The target is the B component of the bacterial mannitol/fructose-specific enzyme II of the PTS system.

Target sequence: MDKKRIKILAVCGMGLGSSLVLKMTIEKALKELGLEGDVQTADIVTAKGAGLDVDVIITSKELAEQLGEVKVPIVTVKNYVNVKEFVEGLKRVLNL

Starting nanobody, numbered sequentially: EVKLVESGGGLVQPGGSLRLSCAASGSGARLFVMGWYRQTPGKQRDLVADIFSVGRTNYGDSVKGRFTISRDNTKNTVYLQMNSLKPEDTAVYYCYGLRSKDLYYWGQGTQVTVSS

In silico complex, binder last:
């Protein structure tokens, strides 16, 4: 039976380290939910330039506004180390 | 406990159509993935199609373009529209659901028979 993995794009700012923190917090949220997933990171320029094959985008409110209209759900978070925000956002968009 | 109940199977002529439904009920019936496997006697279950709660779909190669999977998250129900049916589609179709890693549920199965 093939593994069922959610595809997540973390859209982060251009600063060093923020992509790693965002990715780590998403991975903790997936573990808390009991789900498997693949987390990719991208800056806003890369995220805008491609039709990415992902199920969910996680980013800040400011970057979500810059992305504009997208065809996948967006979870916005304020605190990149607050696992609870990510869990609650993922539960909402995944209907869990 | 989550229970899965299939419906919509039956006998149909080649080229015909059927629509299968599977409803999840019980505590925790909000499932991450829902879908269908099928089995012919003496063979392993093969993936027909599944669909994530976000709507991403996956199809077995032999059914692509002929079958369409959909789900209604408010009813915890998955649907399989089967068009252009062939005798090779004859099988018992099992609904399945994935709540979380390694926590699967299976229905009892519904027979689909495609014959002249």
């Amino acid at each position: 039976m093939d593994k069922k993995r959610i595809k997540i794009l973390a859209v982060c700012g251009m600063g060093l380290g923020s992509s790693l923190v965002l990715k780590m917090t998403i991975e903790k949220a997936l573990k808390e939910l009991g789900l498997e997933g693949d987390v990719q990171t991208a800056d806003i320029v890369t995220a805008k330039g491609a039709g990415l094959d992902v199920d969910v985008i996680i980013t800040s409110k400011e970057l979500a506004e810059q992305l504009g209209e997208v065809k996948v759900p967006i979870v916005t978070v304020k605190n990149y180390v607050n696992v609870k925000e990510f869990v609650e956002g993922l539960k909402r968009v995944l209907n869990l | 406990e989550v229970k899965l109940v299939e419906s919509g199977g039956g006998l149909v002529q080649p080229g015909g159509s059927l629509r299968l439904s599977c409803a999840a009920s019980g505590s925790g019936a909000r499932l991450f993935v829902m879908g269908w496997y099928r089995q012919t006697p003496g063979k392993q279950r093969d993936l027909v199609a599944d669909i994530f709660s976000v709507g991403r779909t996956n199809y077995g190669d032999s059914v692509k373009g002929r079958f369409t999977i959909s789900r209604d998250n408010t009813k915890n129900t998955v649907y399989l529209q089967m068009n252009s049916l062939k005798p090779e589609d004859t099988a018992v179709y099992y609904c399945y659901g994935l709540r979380s890693k390694d926590l699967y549920y299976w229905g009892q199965g519904t027979q689909v028979t495609v014959s002249s």

All structures and binding outcomes here are computed predictions, not measurements.

## Mutant 1

Problem: Taking the starting nanobody as the baseline, are F32V, D50K and F52P a favourable set of edits?

Solution: No, they are predicted to be very unfavourable, and no reliable pose emerges. In the baseline, Phe32 in CDR1 rests against the target's Lys4, Ile6 and Leu35. In CDR2, Asp50 forms a salt bridge with target Lys4, while Phe52 lies against target Lys4 and Arg5. Reversing a charge and removing two rings could each do harm.

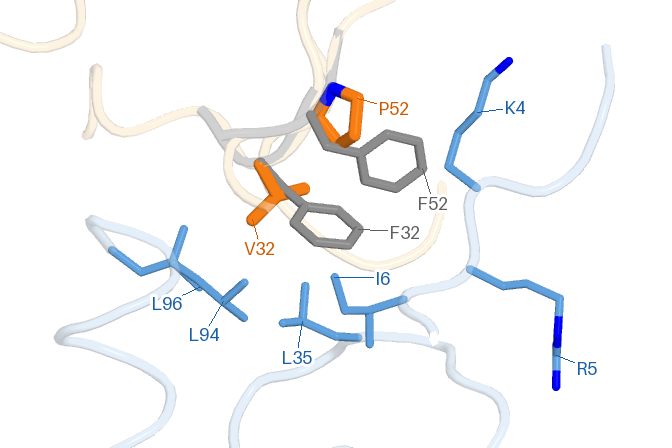
F32V and F52P laid onto the baseline pose near target Lys4, Arg5, Ile6 and Leu35, with old side chains gray, new ones orange and target residues blue. Only one of the repeated predictions is pictured each time, with dashes for its possible hydrogen bonds; some don't hold up in repeat predictions, and the text doesn't count them.

## Mutant 2

Problem: Does R56Y improve, impair or maintain binding?

Solution: It likely impairs binding severely, leaving no dependable pose. Arg56 in CDR2 pairs with the target's Asp55, hydrogen bonds to the backbone of its Arg5 and lies along its Lys7 despite their like charges. Tyrosine cannot supply the salt bridge, which probably contributes to the loss.

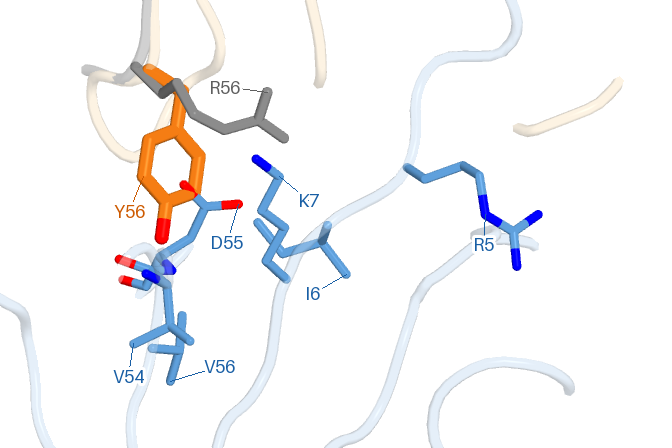
R56Y laid onto the baseline pose beside target Arg5, Lys7 and Asp55.

## Mutant 3

Problem: Which binds more strongly, the baseline or a mutant with N58D, L103N and Y104E?

Solution: The mutant is predicted to be stronger and becomes the baseline. Positions 58 in CDR2 and 103 in CDR3 make no lasting contact before or after. Tyr104 in CDR3 leans on the target's Met1, which Glu104 only grazes. Elsewhere, framework Tyr37 gains a hydrogen bond to target Lys4 and Asp50 packs against that lysine, while Arg30 eases off target Leu96. Added negative charge may suit the target's lysine-rich N-terminus, but no single edit can be credited.

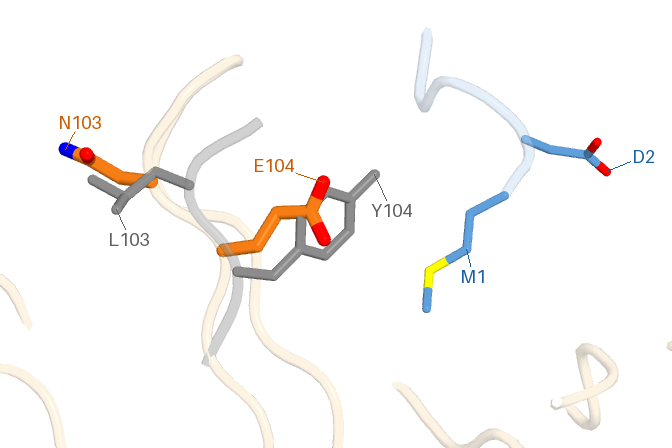
Y104E and L103N with target Met1 and Asp2.

## Mutant 4

Problem: Could you say whether F52V, S53D and L98V are favourable together?

Solution: They are predicted to be highly unfavourable, with no trustworthy pose. Phe52 and CDR3's Leu98 both flank the target's Lys4, and valines may be too short to do so. Ser53 in CDR2 hydrogen bonds to the backbone of target Leu94, where a charged aspartate may fit poorly.

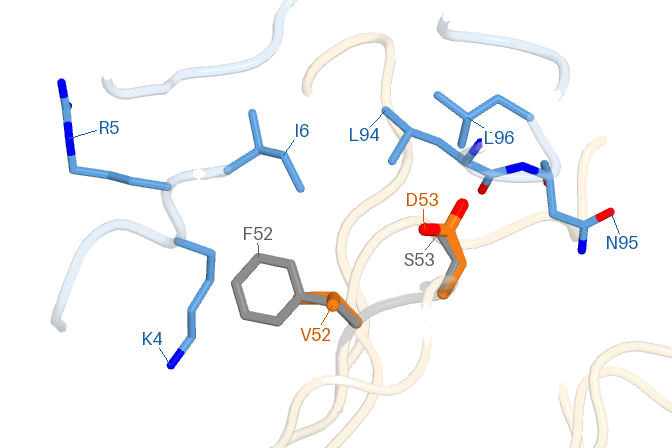
F52V and S53D laid onto the baseline pose near target Lys4, Arg5 and Leu94.

## Mutant 5

Problem: What effect would you estimate for L31N?

Solution: It likely impairs binding greatly. Leu31 in CDR1 has no steady contact, and Asn31 merely brushes the target's Leu94, Asn95 and Leu96. Phe52 loses target Arg5, while the binder's Arg30, Ser53 and Tyr96 gain packing. These shifts do not explain the drop; perhaps leucine helps shape the loop.

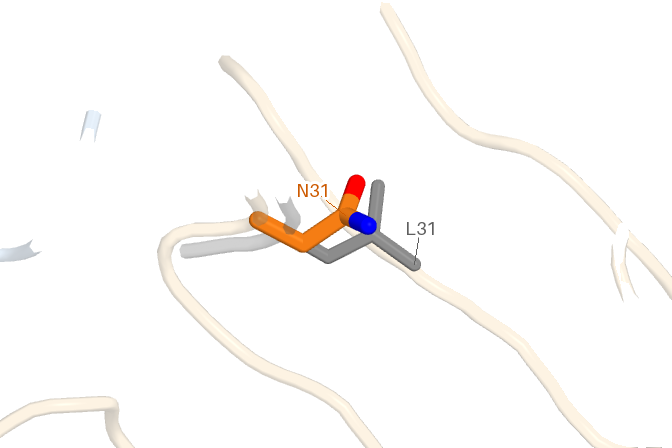
L31N, with no target residue close enough to be drawn.

## Mutant 6

Problem: How does a mutant with F32L, V33Q and F52Q rank against the baseline?

Solution: The baseline is predicted to bind far more strongly. Its Phe32 sits against the target's Ile6, Leu35 and Leu94, while Val33 in CDR1 and Phe52 lie against target Lys4. The mutant docks differently: Leu32 has no stable partner, Gln33 hydrogen bonds to target Asn79, and Gln52 just reaches that residue. Losing nonpolar surface around Lys4 may undo the original pose.

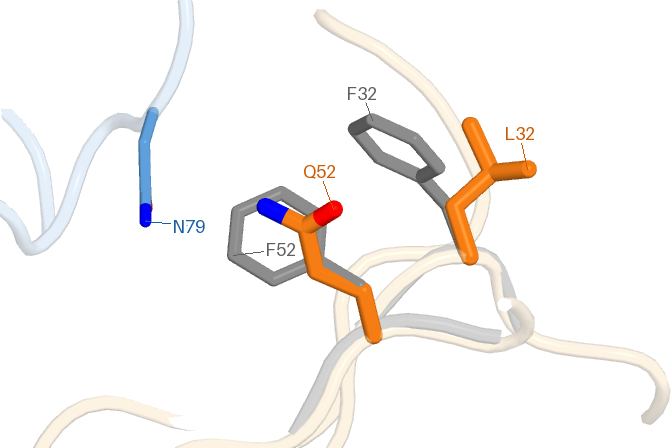
F32L and F52Q near target Asn79, with the old binder laid onto the new pose.

## Mutant 7

Problem: Is S53T a favourable edit?

Solution: No, it is predicted to be unfavourable. Threonine keeps serine's hydrogen bond to the backbone of target Leu94 and adds packing against that residue. The contacts show no loss, though the extra methyl group may crowd a tight spot.

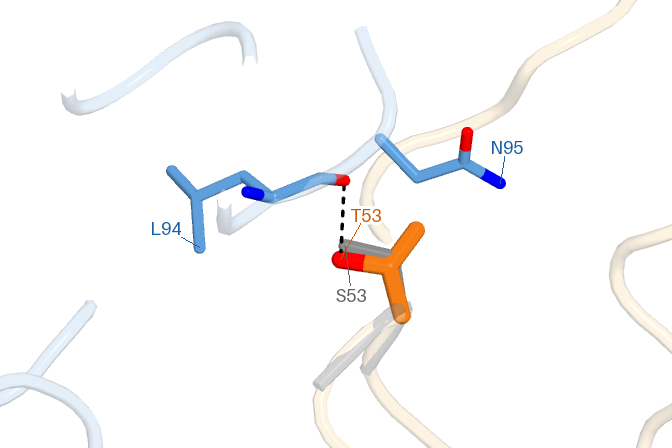
S53T beside target Leu94 and Asn95.

## Mutant 8

Problem: Does F32S improve, impair or maintain binding?

Solution: It likely impairs binding severely, and no convincing pose remains. Phe32 covers a hydrophobic patch formed by the target's Ile6, Leu35 and Leu94. Small, polar serine presumably leaves that patch uncovered.

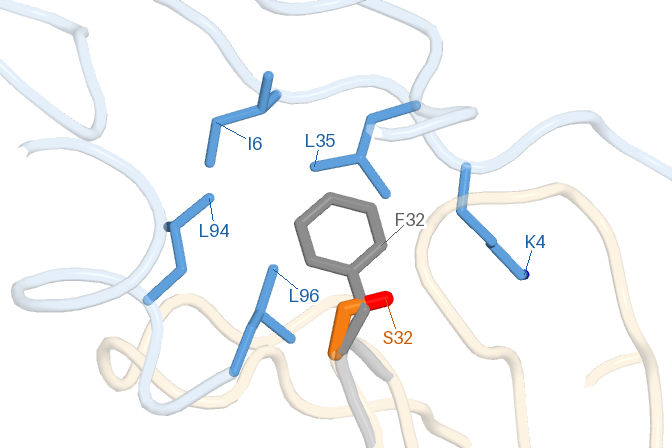
F32S laid onto the baseline pose near target Ile6, Leu35 and Leu94.

## Mutant 9

Problem: Rank F32L alone against the baseline: which binds more strongly?

Solution: The mutant appears stronger in the prediction and becomes the baseline. Leu32 keeps only target Leu94 of phenylalanine's three partners, and Asp50 loses its packing on target Lys4 but retains the salt bridge. Reduced contact does not explain a gain, though leucine may fit more easily while staying hydrophobic. This suggests that the glutamines were the trouble in mutant 6.

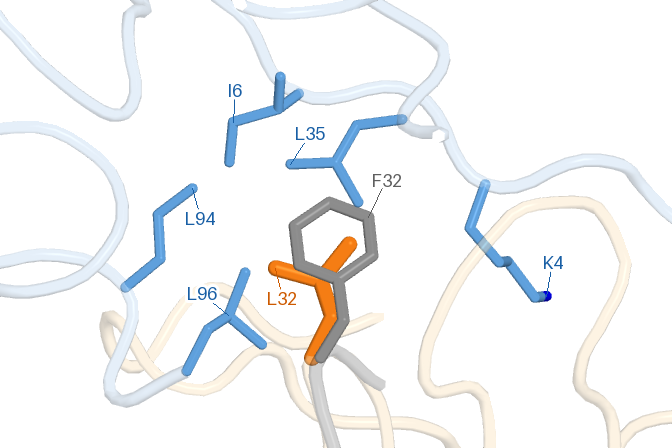
F32L near target Ile6, Leu35 and Leu94.

## Mutant 10

Problem: Are R30G, L31F and K101E favourable together?

Solution: No, the prediction is unfavourable. Arg30 in CDR1 hydrogen bonds to the backbone and side chain of target Asn95 and packs against Asn95 and Leu96, which glycine hardly reaches. Phe31, like Leu31, only skims the target. In CDR3, Glu101 keeps the backbone hydrogen bond to target Gly34 but replaces Lys101's salt bridge to target Glu36 with like charges. New packing, of Glu101 on target Lys3 and binder Val54 on target Pro73, apparently cannot compensate.

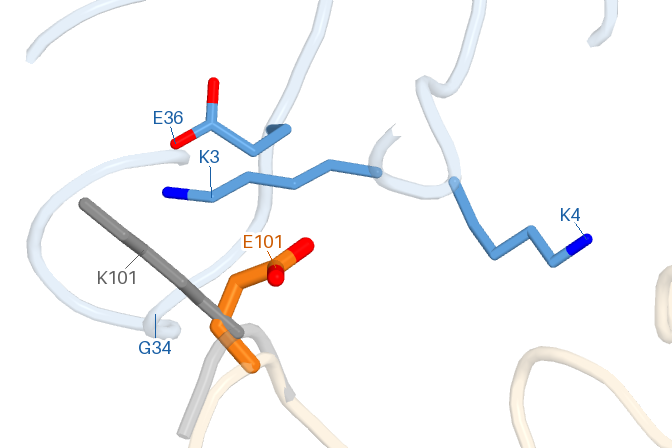
K101E among target Lys3, Lys4, Gly34 and Glu36.

## Mutant 11

Problem: What would you estimate for L32F, F52R and V54T?

Solution: They likely impair binding greatly. Phe32 regains the target's Ile6 and Leu35. Arg52 abandons target Lys4 to bond with the backbone of target Arg5 and pair with target Asp55. The binder's Arg56 loses that backbone bond and gains a salt bridge to target Asp53. Thr54 in CDR2 keeps valine's packing on target Asp55, adds a hydrogen bond to it and touches target Pro73. The new polar bonds may be a poor trade for the ring against Lys4, and reversing F32L probably costs something too.

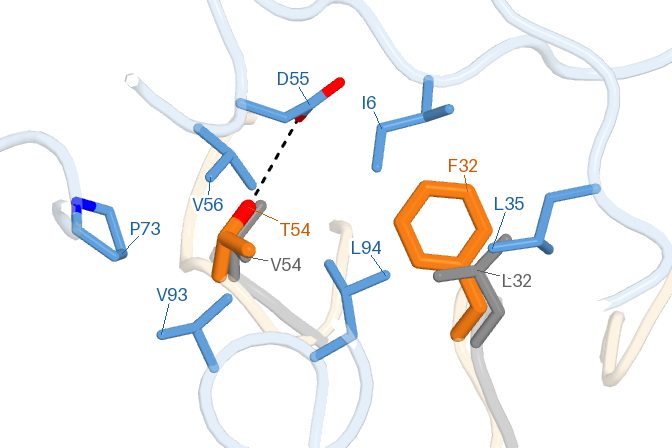
V54T and L32F with target Ile6, Leu35, Asp55, Pro73 and Leu94.

## Mutant 12

Problem: Which binds more strongly, F52N or the baseline?

Solution: The baseline does by a wide predicted margin, and the mutant finds no reliable pose. Phe52 lies against the target's Lys4. Lysine's long carbon chain makes a good partner for a ring, and short, polar asparagine probably cannot offer the same surface.

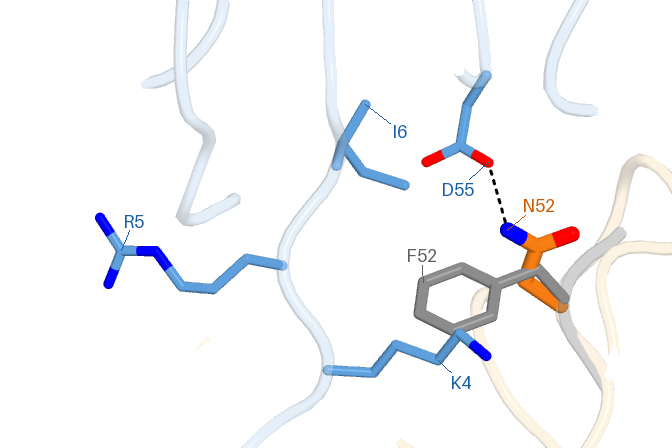
F52N near target Lys4, Arg5, Ile6 and Asp55.

## Mutant 13

Problem: Could you say whether L32E, S53K and Y96F are favourable?

Solution: They are predicted to be very unfavourable, with no credible pose. Leu32 and Ser53 both meet the target's Leu94, and placing charges beside this hydrophobic residue is plausibly costly. The binder's Tyr96 in CDR3 makes only glancing contact with target Met1 and Lys4.

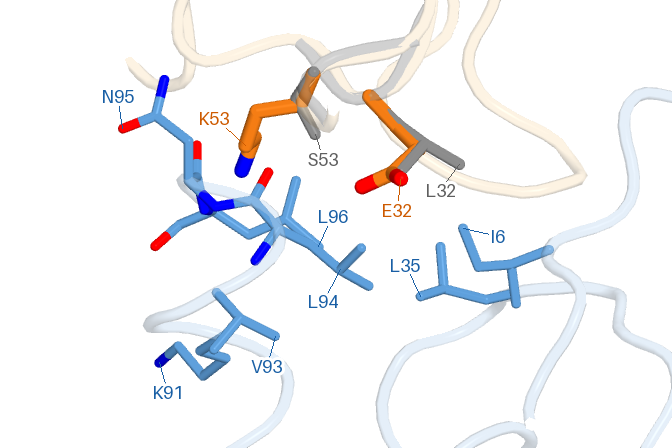
L32E and S53K laid onto the baseline pose near target Ile6, Leu35 and Leu94.

## Mutant 14

Problem: Does Y96F alone improve, impair or maintain binding?

Solution: It likely impairs binding. Without the hydroxyl, the binder's residue 96 loses its faint contact with target Met1 and Lys4. Such a small change hardly explains the result, though the hydroxyl may help organise the surroundings of Lys4.

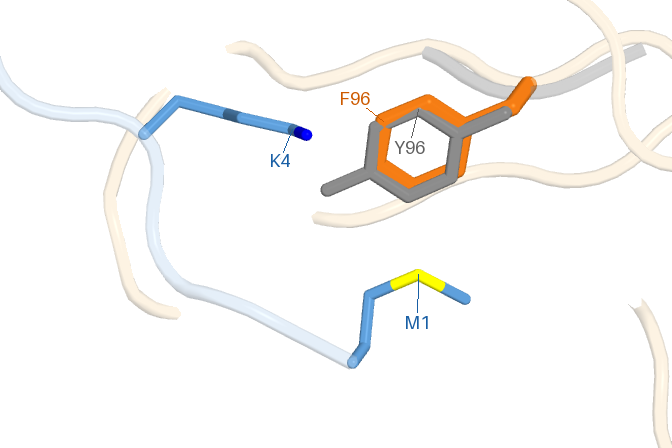
Y96F beside target Met1 and Lys4.

## Mutant 15

Problem: How do D50N, R56S and R99D together rank against the baseline?

Solution: The baseline is predicted to be far stronger, and the mutant has no dependable pose. The first two edits remove the charges that pair with the target's Lys4 and Asp55, a plausible cause. Arg99 in CDR3 only brushes target Leu35 and Leu96, and its share is unknown.

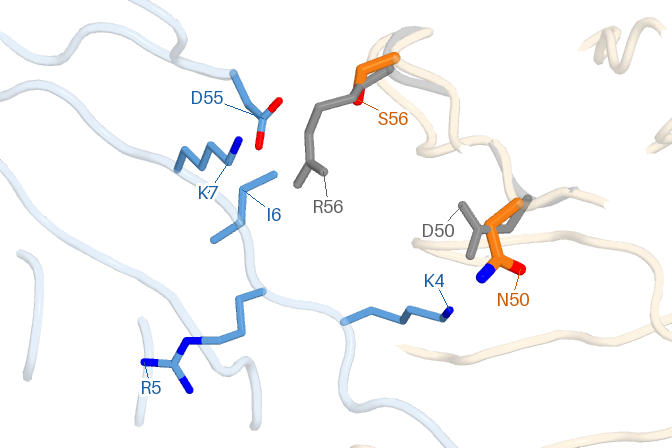
R56S and D50N laid onto the baseline pose near target Lys4, Arg5, Lys7 and Asp55.

## Mutant 16

Problem: Are R30G, D58N and E104Y a favourable combination?

Solution: No, they are predicted to be unfavourable. Gly30 gives up arginine's hydrogen bonds to target Asn95 and most of its packing. Position 58 stays out of contact, and Tyr104 again rests on target Met1. The lost bonds may matter, but so may undoing two edits from mutant 3.

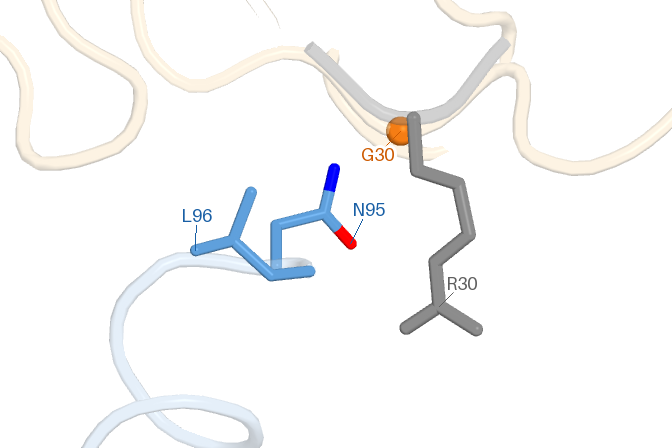
R30G beside target Asn95 and Leu96.

## Mutant 17

Problem: What would you estimate for R30L, D50E and L98I?

Solution: They likely impair binding severely, and no trustworthy pose emerges. Leucine's side chain cannot reproduce Arg30's hydrogen bonds to target Asn95. Glutamate keeps Asp50's charge but is longer, and isoleucine reshapes Leu98, so both could disturb the fit around target Lys4.

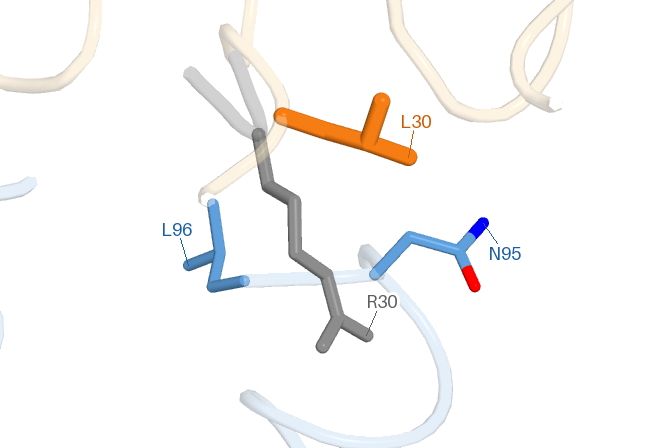
R30L laid onto the baseline pose beside target Asn95 and Leu96.

## Mutant 18

Problem: Which binds more strongly, L98I alone or the baseline?

Solution: The baseline is predicted to be stronger. Both side chains pack against the target's Lys4, so the contacts do not separate them. Branching next to the backbone may suit this position less well, which would also fit the valine in mutant 4.

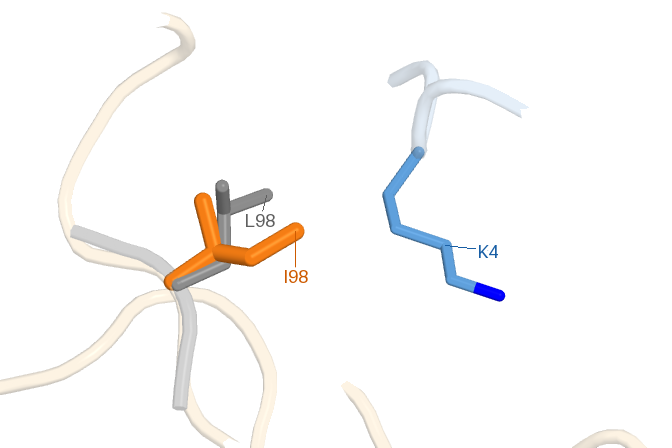
L98I beside target Lys4.

## Mutant 19

Problem: Are R30K, N103E and E104Y favourable together?

Solution: No, the prediction is unfavourable. Lys30 keeps arginine's charge and its packing on target Asn95 and Leu96, but not its hydrogen bonds. Position 103 remains out of contact, Tyr104 returns to target Met1, and Ser100 in CDR3 slips off target Gly34. Arginine's forked tip may matter more than its charge, although the edit is not isolated.

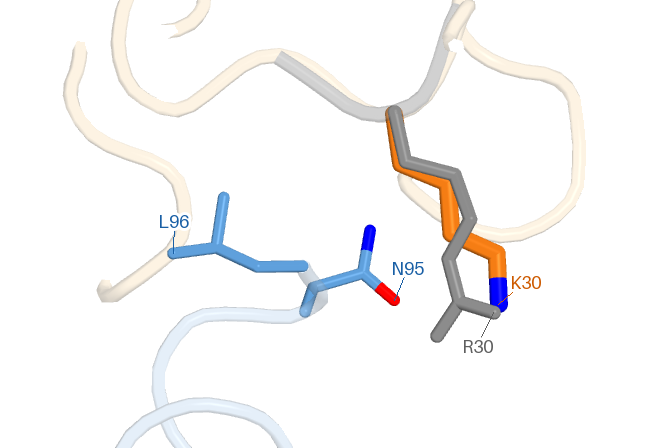
R30K beside target Asn95 and Leu96.

## What the predictions favour

The best design is mutant 9, carrying F32L, N58D, L103N and Y104E. It is predicted to bind far better than the starting nanobody, with a moderately confident interface.

Final sequence: EVKLVESGGGLVQPGGSLRLSCAASGSGARLLVMGWYRQTPGKQRDLVADIFSVGRTDYGDSVKGRFTISRDNTKNTVYLQMNSLKPEDTAVYYCYGLRSKDNEYWGQGTQVTVSS

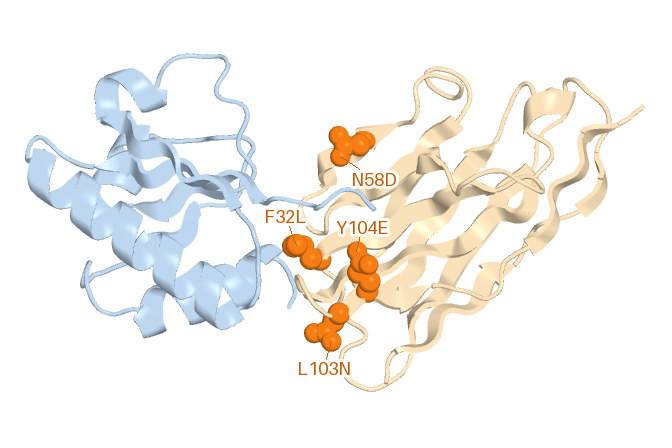
The final complex, with the target pale blue, the binder pale orange and side chains that differ from the start as orange spheres.

The predictions favour a binder that surrounds the target's Lys4, with negative charge from Asp50, a hydrogen bond from Tyr37 and nonpolar packing from Val33, Phe52 and Leu98. At target Leu94, they favour a hydrophobic residue 32, leucine over phenylalanine, and a small hydrogen-bonding Ser53. Arg56 suits target Asp55 and the backbone of target Arg5. On evidence from combined edits only, Arg30 suits target Asn95 and Lys101 suits target Glu36.

The predictions favour keeping the binder's Leu31 and Tyr96, although they scarcely touch the target, and keeping Asp58, Asn103 and Glu104 as a set. They count against small polar residues at binder positions 32 and 52, against breaking the salt bridges, and against even the conservative edits S53T and L98I.